The target is the glycerol operon regulatory protein from Bacillales.

Target sequence: MDHLPAKEQATDRNTVRAVERALDILLCFGTDRDLGLTEISSRVSLHKSTVHRLLASLEAKGFVERHQQSDRYRLGWGVLELASQMFQSDDLVSRVLPEMTALRDSIGETISLYVRSGIERIRIQAIEGVHPVRRVANIGKRFPLYVGASGKVLLAFSSDNVLEELRTLGAFPEELDISELKLQCDHIRQVGYAVSIEEREVGAAAVAAPIFDRQHKCIAALSVSGPVDRYTPSEVIHFAKSCMDTSEAISRYLGL

Starting minibinder, 63 residues: SLLEEAKKQGYSIDSEKDIEKFIKKIFKKNPKIKKRFKKKFGDGKMNWNKVFVYMLMMPVVFQ

Here is the predicted structure of the unmutated complex.
Amino acid sequence: MDHLPAKEQATDRNTVRAVERALDILLCFGTDRDLGLTEISSRVSLHKSTVHRLLASLEAKGFVERHQQSDRYRLGWGVLELASQMFQSDDLVSRVLPEMTALRDSIGETISLYVRSGIERIRIQAIEGVHPVRRVANIGKRFPLYVGASGKVLLAFSSDNVLEELRTLGAFPEELDISELKLQCDHIRQVGYAVSIEEREVGAAAVAAPIFDRQHKCIAALSVSGPVDRYTPSEVIHFAKSCMDTSEAISRYLGL
Amino acid sequence: SLLEEAKKQGYSIDSEKDIEKFIKKIFKKNPKIKKRFKKKFGDGKMNWNKVFVYMLMMPVVFQ
């Protein structure tokens, strides 16, 4: 899951093909809770017999479960067991959650926490807003860094290498104006927040601010999001200030 | 900043009419910015609240 494999220059040669294939099968469940053998085979471009054997290995370790007397699968409890180690005491989420809850209670909007993972961002916590119409934010979703408020915060406050890595990997659309993105990142660093109006999704808006650790490294982005109709200029200014104040309080707490 | 300049010139960000006046003044002084925003929002009626919010992301130079 790192932006660089654990091995050196010959990345393809330094990986184990069967492991990559098994992990690709497992990742299919990131978008669907229940998948049949044929669906999985098609998605990973492997013969059904190969997929069936890989699923058997994953099942043996508890990472998938097969429905009784069928060829349909879902994630197994082994995934939860591994994930539970990410939420032990003193992790980032546990330390930040009270401040996220207070912010949601104060402004009513959905609050999310994102971390950078390679050239992407992952939502690792979310607290839904109080309004009937609100952003529903699933934990574990991955998104590009170059679009959206939280992505641009993570991009702006990360090392300069990230843009070059994106370019080298060809990981952004050709129509993306890199020069404009760099200027936006400069501005975000100057003002301390980013705003996104319908960048990823029509009808959605967000504001985000960075969280820093003791070494002043940006380790996360705090996001406020909801339907664009509630994000008038006055509301955006208010949400940005509240988001920045909260992210700053979190950063000070983490620096203790 | 965009907000500070609007305040300095007496425009209320709670008034879409004031926002429209303020942004049109910026467009008059900055034809390149006007052209960029015309491409993004098209030739139809502008949602001036959205334009202002989008401008918050931009390094607009005030002279």
């Amino acid at each position: 899951m790192d932006h660089l494999p654990a091995k050196e220059q010959a990345t393809d040669r330094n990986t184990v093909r069967a492991v990559e294939r098994a992990l690709d099968i497992l990742l299919c469940f990131g978008t669907d809770r229940d998948l049949g053998l044929t669906e999985i085979s098609s998605r990973v471009s492997l013969h059904k017999s190969t997929v069936h054997r890989l699923l058997a290995s994953l099942e043996a370790k508890g990472f998938v479960e097969r429905h009784q007397q069928s060829d349909r699968y879902r994630l197994g409890w082994g995934v939860l067991e591994l994930a539970s180690q990410m939420f032990q005491s003193d992790d980032l989420v546990s330390r930040v959650l009270p401040e996220m809850t207070a912010l949601r209670d104060s402004i009513g909007e959905t609050i999310s926490l994102y971390v950078r993972s390679g050239i992407e961002r992952i939502r690792i916590q979310a607290i839904e807003g109080v309004h009937p119409v609100r952003r529903v934010a699933n934990i574990g979703k991955r998104f590009p860094l170059y679009v959206g408020a939280s992505g641009k915060v993570l991009l702006a406050f990360s090392s300069d290498n990230v843009l070059e890595e994106l370019r080298t990997l060809g990981a952004f659309p050709e129509e993306l104006d890199i020069s404009e993105l760099k200027l936006q990142c400069d501005h975000i660093r100057q003002v301390g927040y980013a705003v996104s109006i319908e960048e990823r999704e029509v009808g959605a808006a967000a504001v985000a601010a960075p969280i820093f650790d003791r070494q002043h490294k940006c380790i996360a982005a705090l996001s406020v999001s909801g339907p664009v109709d509630r994000y008038t200029p006055s509301e955006v200014i208010h949400f940005a200030k509240s988001c920045m104040d909260t992210s700053e309080a979190i950063s000070r707490y983490l620096g203790l | 900043s965009l907000l500070e300049e609007a305040k300095k010139q007496g425009y209320s960000i709670d008034s879409e009419k004031d926002i429209e006046k303020f942004i049109k003044k910026i467009f008059k002084k900055n034809p390149k910015i006007k052209k960029r925003f015309k491409k993004k929002f098209g030739d139809g009626k502008m949602n001036w609240n959205k334009v202002f919010v989008y401008m918050l992301m931009m390094p607009v130079v005030f002279q």

The structures here are computer models, and every effect on binding is predicted from them rather than measured.

Does L3E/L56R make the binder's predicted binding stronger or weaker? Much weaker. In the starting design, L3 in helix 1 rests against the target's I237, and L56 in helix 4 makes a backbone hydrogen bond to the target's H187. With both leucines replaced by charged residues, the binder has no reliable modelled position. Burying charge beside a nonpolar surface may be costly, though either replacement could be responsible. The starting design remains the baseline, the best design so far.

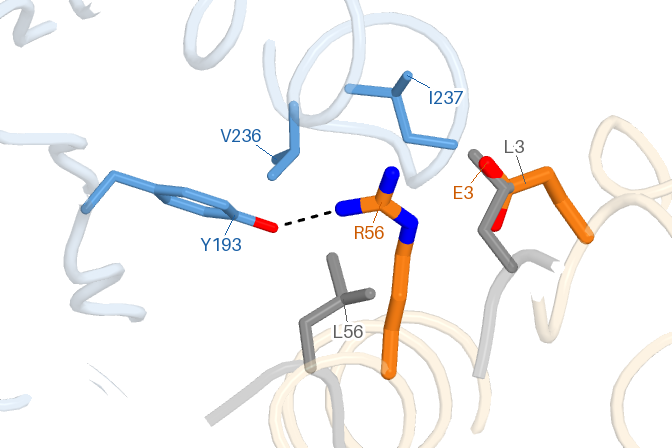
L3E/L56R near the target's Y193, V236 and I237, with old side chains gray, new ones orange and target residues blue. Dashes in these pictures mark polar contacts in a single prediction; the description keeps to bonds found in a majority of the models.

Suppose we introduce N49I/K50N/M57L: what happens to binding? It is predicted to fall sharply. All three sit in binder helix 4, where N49 touches target P233, K50 forms a salt bridge with target E198, and M57 meets target V195. The variant cannot be placed with confidence. Asparagine lacks the charge for that salt bridge, a plausible cost, but the other replacements also reshape the helix's binding face. None is kept.

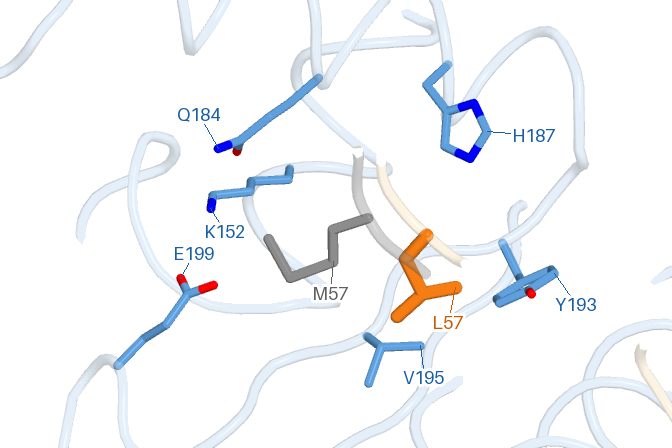
M57L overlaid on the baseline's pose, near target residues including H187, Y193 and V195.

Is the I19V/P59M variant predicted to bind more strongly? No, it appears to bind far more weakly. Binder I19, in helix 2, leans on target P233, while the loop residue P59 only grazes target L183. These modest contacts do not explain why the variant finds no convincing fit. Proline restricts the backbone, so removing it might loosen the loop. The baseline stands.

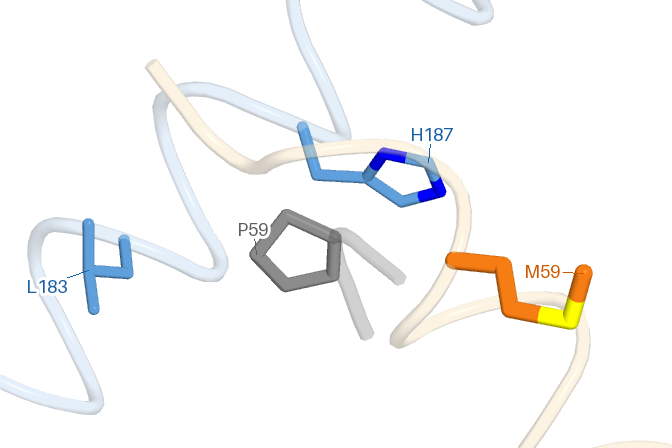
P59M overlaid on the baseline's pose, beside the target's L183 and H187.

In what direction, if any, would L56M/V60H move predicted binding? Upward. Binder M56 keeps the backbone hydrogen bond to target H187. In the loop after helix 4, V60 has no lasting contact, whereas H60 hydrogen-bonds to target E180 and lies against target L183. Histidine seems suited to this spot, since its ring offers both polar nitrogens and a flat packing surface. Elsewhere, binder N49 gains packing with target T232, and binder K50 with target I197 and E198. The replacements share the credit, and both enter the baseline.

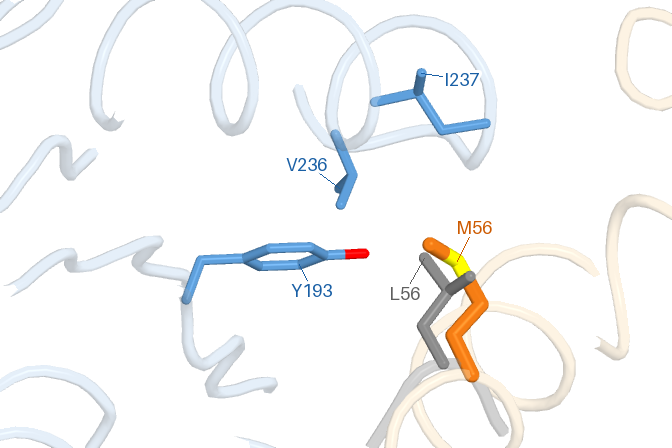
L56M with the target's Y193, V236 and I237.

Is V53L/P59R a gain or a loss for binding? A large predicted loss. Binder V53 reaches from helix 4 into a nonpolar patch formed by target I197, P233 and V236, and in this baseline binder P59 rests on target H187. The variant has no dependable binding pose and is dropped. Leucine branches farther from the backbone than valine and may fit the patch poorly. Alternatively, a flexible, charged arginine may be a poor substitute for proline.

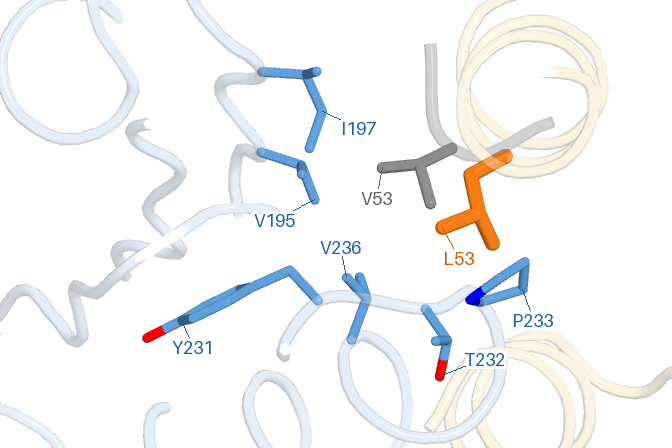
V53L overlaid on the baseline's pose, among target residues including V195, I197, P233 and V236.

Which word fits the predicted binding of I13V/R36E/N49Y, stronger or weaker? Weaker, by a wide margin. Binder I13, in a loop, touches target P233 and S234, and binder N49 touches target T232 and P233. From helix 3, R36 forms a salt bridge with target E180. No trustworthy arrangement emerges for the variant. R36E would set one negative charge against another, making it a natural suspect, although the smaller valine or bulky tyrosine could also contribute. The baseline is unchanged.

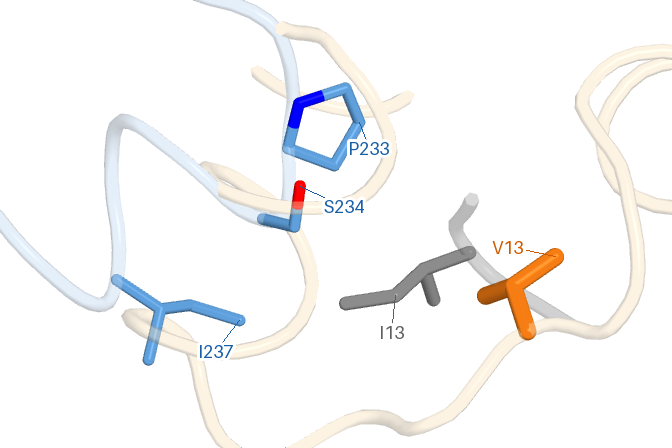
I13V overlaid on the baseline's pose, near the target's P233, S234 and I237.

What happens to binding if the next step is N49D/H60V? It decreases in the prediction. Binder D49 still reaches target P233 but no longer T232, and returning to V60 gives up the contacts with target E180 and L183. Binder P59 shifts from target H187 to L183, and binder K50 loses its packing against target E198. This supports a useful role for H60, though N49D prevents a clean test. Neither replacement is kept.

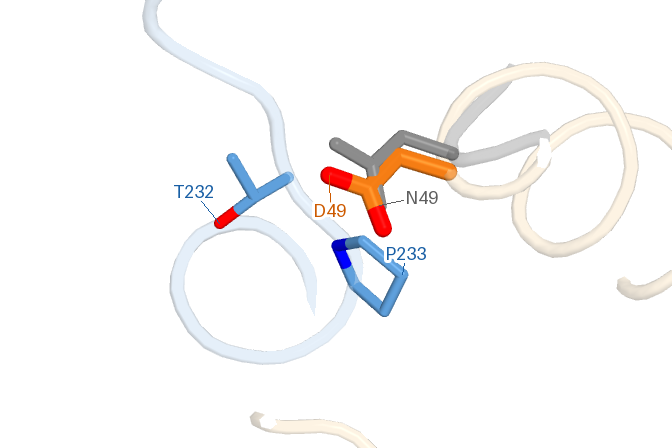
N49D beside the target's T232 and P233.

Is L3Y/K50H expected to strengthen binding? No, it appears comparable. Binder Y3 lies against target I237 just as leucine does. Binder H50 loses lysine's salt bridge to target E198, but keeps packing with target I197 and V228 and adds a hydrogen bond to the V228 backbone. One polar interaction may be compensating for another, which suggests the salt bridge is replaceable. The baseline stays as it is.

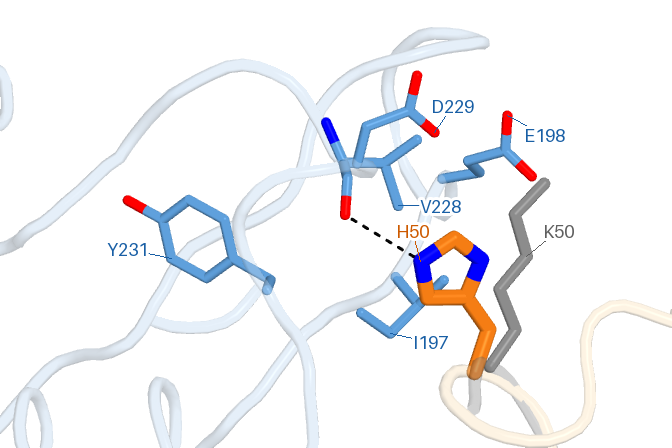
K50H with target residues including I197, E198 and V228.

Which way, if at all, does M57S/M58N move binding? Upward, in the model. Binder M57 lies across target H187, Y193 and V195, while the small serine only brushes H187 and V195. In the adjoining loop, M58 hardly reaches target E180, but N58 hydrogen-bonds to target Q184. Binder Y54 also gains a hydrogen bond to target E180, and binder M56 trades its backbone bond to target H187 for packing on I237. The new interactions plausibly outweigh those lost, and both replacements join the baseline.

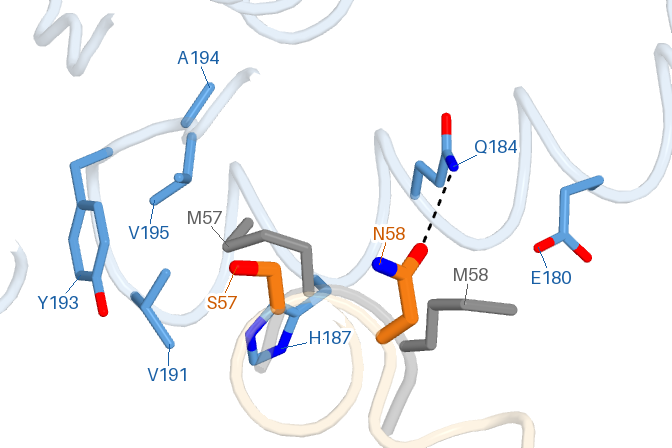
M57S/M58N near target residues including E180, Q184, H187, Y193 and V195.

Would you call L3E/V53I/S57M a gain or a loss for binding? The prediction says a gain. Binder I53 keeps valine's contacts with target I197, P233 and V236 and extends to V195. Unlike leucine, isoleucine preserves valine's branching next to the backbone, which may suit this patch. The restored M57 spreads over target H187, Y193, A194 and V195, and binder M56 recovers its backbone bond to H187, although binder N49 and K50 lose some packing.

Binder E3 still touches target I237, presumably through the nonpolar part of its side chain. That makes L56R the likelier problem in the first step. No single replacement can claim this gain, and all three are carried forward.

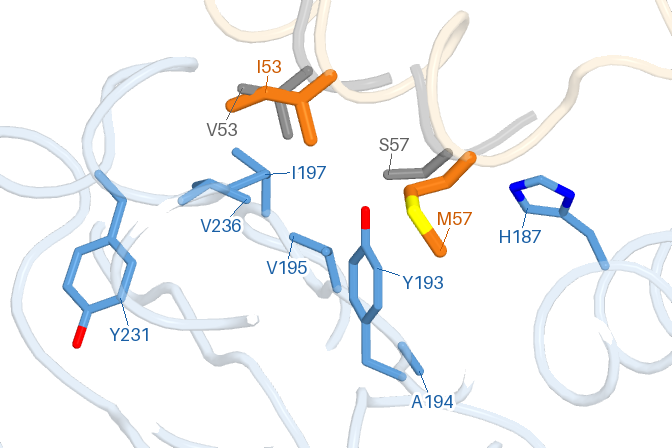
V53I/S57M among target residues including H187, Y193, V195, I197 and V236.

Stronger or weaker: how is the E3G/I13W variant predicted to bind? Weaker. Glycine has no side chain to offer, and binder position 3 loses its hold on target I237. Binder W13 now meets I237, but gives up isoleucine's contacts with target P233 and S234. The large ring may not fit where isoleucine does, and glycine may also destabilize helix 1. The pair is dropped.

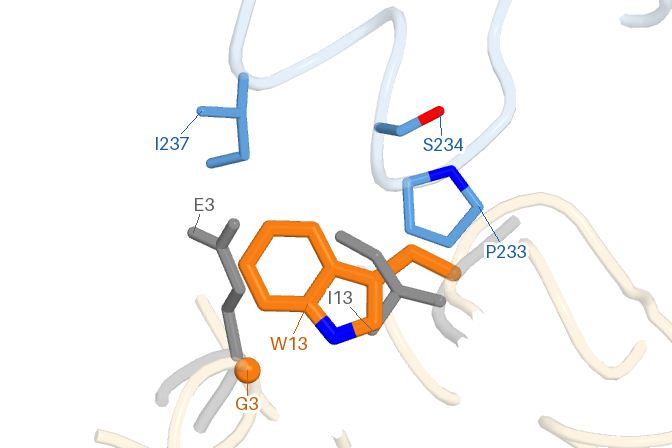
E3G/I13W with the target's P233, S234 and I237.

If we introduce I23V/N49Q, what happens to binding? It is predicted to stay about the same. Binder position 23, in helix 2, has no persistent target contact with either side chain. Binder Q49 keeps target P233 and, being longer than asparagine, also reaches T232. An added contact need not bring a predicted benefit, and the baseline holds.

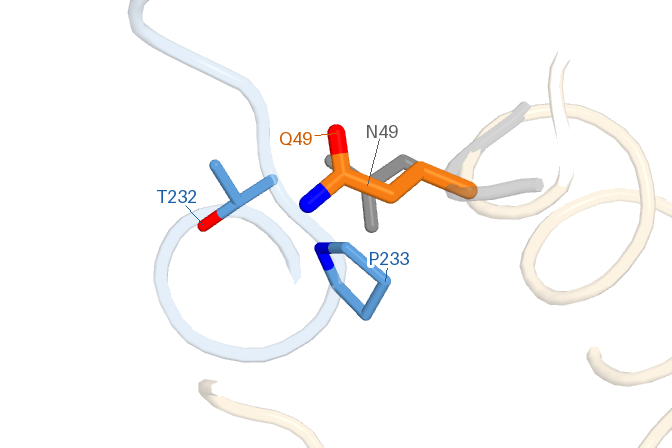
N49Q beside the target's T232 and P233.

Is I19V/K29E predicted to tighten binding? No, it looks much the same. Both sit in binder helix 2. The shorter V19 loses contact with target P233, and position 29 has no regular partner on the target with either charge. That tolerance points toward P59M as the trouble in the earlier I19V/P59M step, though the baseline has since changed. Neither replacement is adopted.

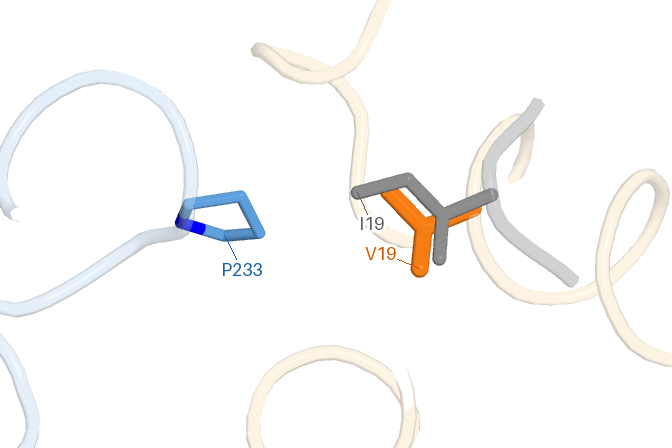
I19V near the target's P233.

In what direction, if any, would Y11F/S12D/N47D shift predicted binding? In neither; it stays about level. These binder loop positions make no sustained contact with the target before or after. Binder I13 loses its packing against target P233, apparently at little cost. The loops seem to tolerate the added negative charge without benefiting from it, so the baseline is retained.

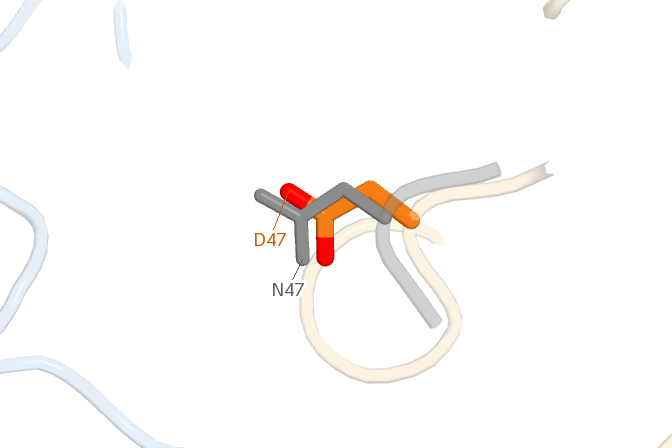
N47D on the binder, with no target residue close enough to be drawn.

Does I19Q/M56H/M57I come out as a gain or a loss for binding? A large loss, as modelled. Binder I57 retains only target V195 from methionine's broad footprint, and binder Q19 just skims target P233. Binder H56 still touches target I237, but hydrogen-bonds to Y193 in place of the backbone bond to H187. Binder N49 and I53 also lose packing with target P233 and V195, respectively, while binder D14 gains hydrogen bonds to target T232 and the S234 backbone.

Serine at 57 also has little contact yet appears in an improved design, so lost packing there is unlikely to be the whole explanation. Together, the replacements may alter how helix 4 sits. They are not kept.

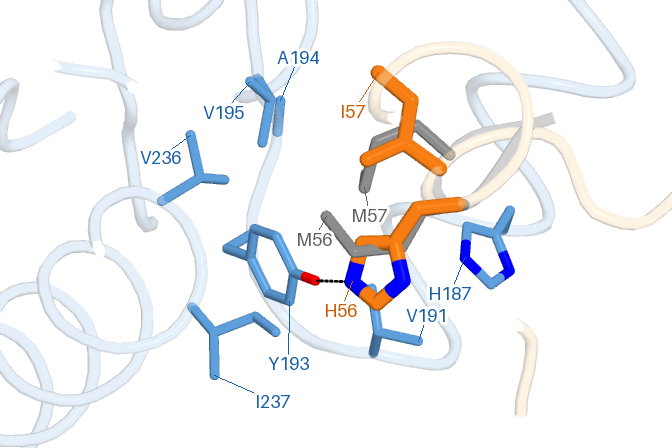
M56H/M57I among target residues including H187, Y193, V195 and I237.

The best design overall is the baseline reached with L3E/V53I/S57M. It differs from the start by L3E/V53I/L56M/M58N/V60H, has a confidently modelled interface, and is predicted to bind far better.

Final sequence: SLEEEAKKQGYSIDSEKDIEKFIKKIFKKNPKIKKRFKKKFGDGKMNWNKVFIYMMMNPHVFQ

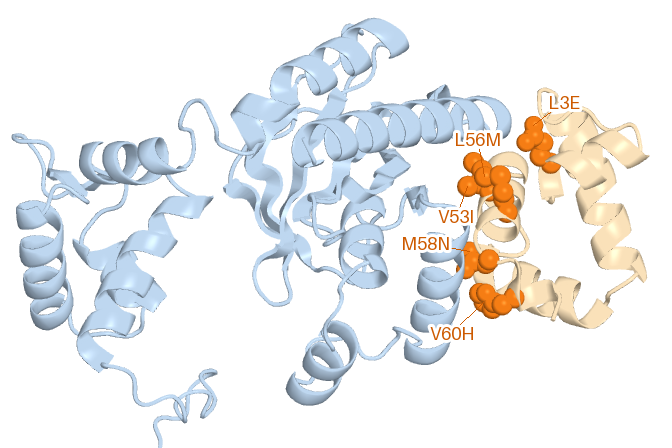
The whole final complex, with the target pale blue, the binder pale orange and side chains that differ from the start as orange spheres.

Against this target, the predictions favor a nonpolar face on binder helix 4 with polar partners beside it. They favor isoleucine at 53, against target V195, I197, P233 and V236, and flexible methionines at 56 and 57, which between them cover target H187, Y193 to V195, and I237. Serine is also tolerated at 57 alongside N58. Toward the target's polar E180 and Q184, the favored design offers a positive R36 and hydrogen-bonding side chains at Y54, N58 and H60, with proline retained at 59. Binder position 50 seems to accept lysine or histidine, each combining packing with a polar interaction. Position 3 reaches target I237 with leucine, tyrosine or glutamate, and position 49 accepts asparagine or glutamine.

The warnings are less certain, because each comes from combined replacements. On the binder, the predictions argue against removing P59, reversing the charge at 36, putting leucine at 53, placing arginine or histidine at 56, using leucine or isoleucine at 57, and pairing glycine at 3 with tryptophan at 13.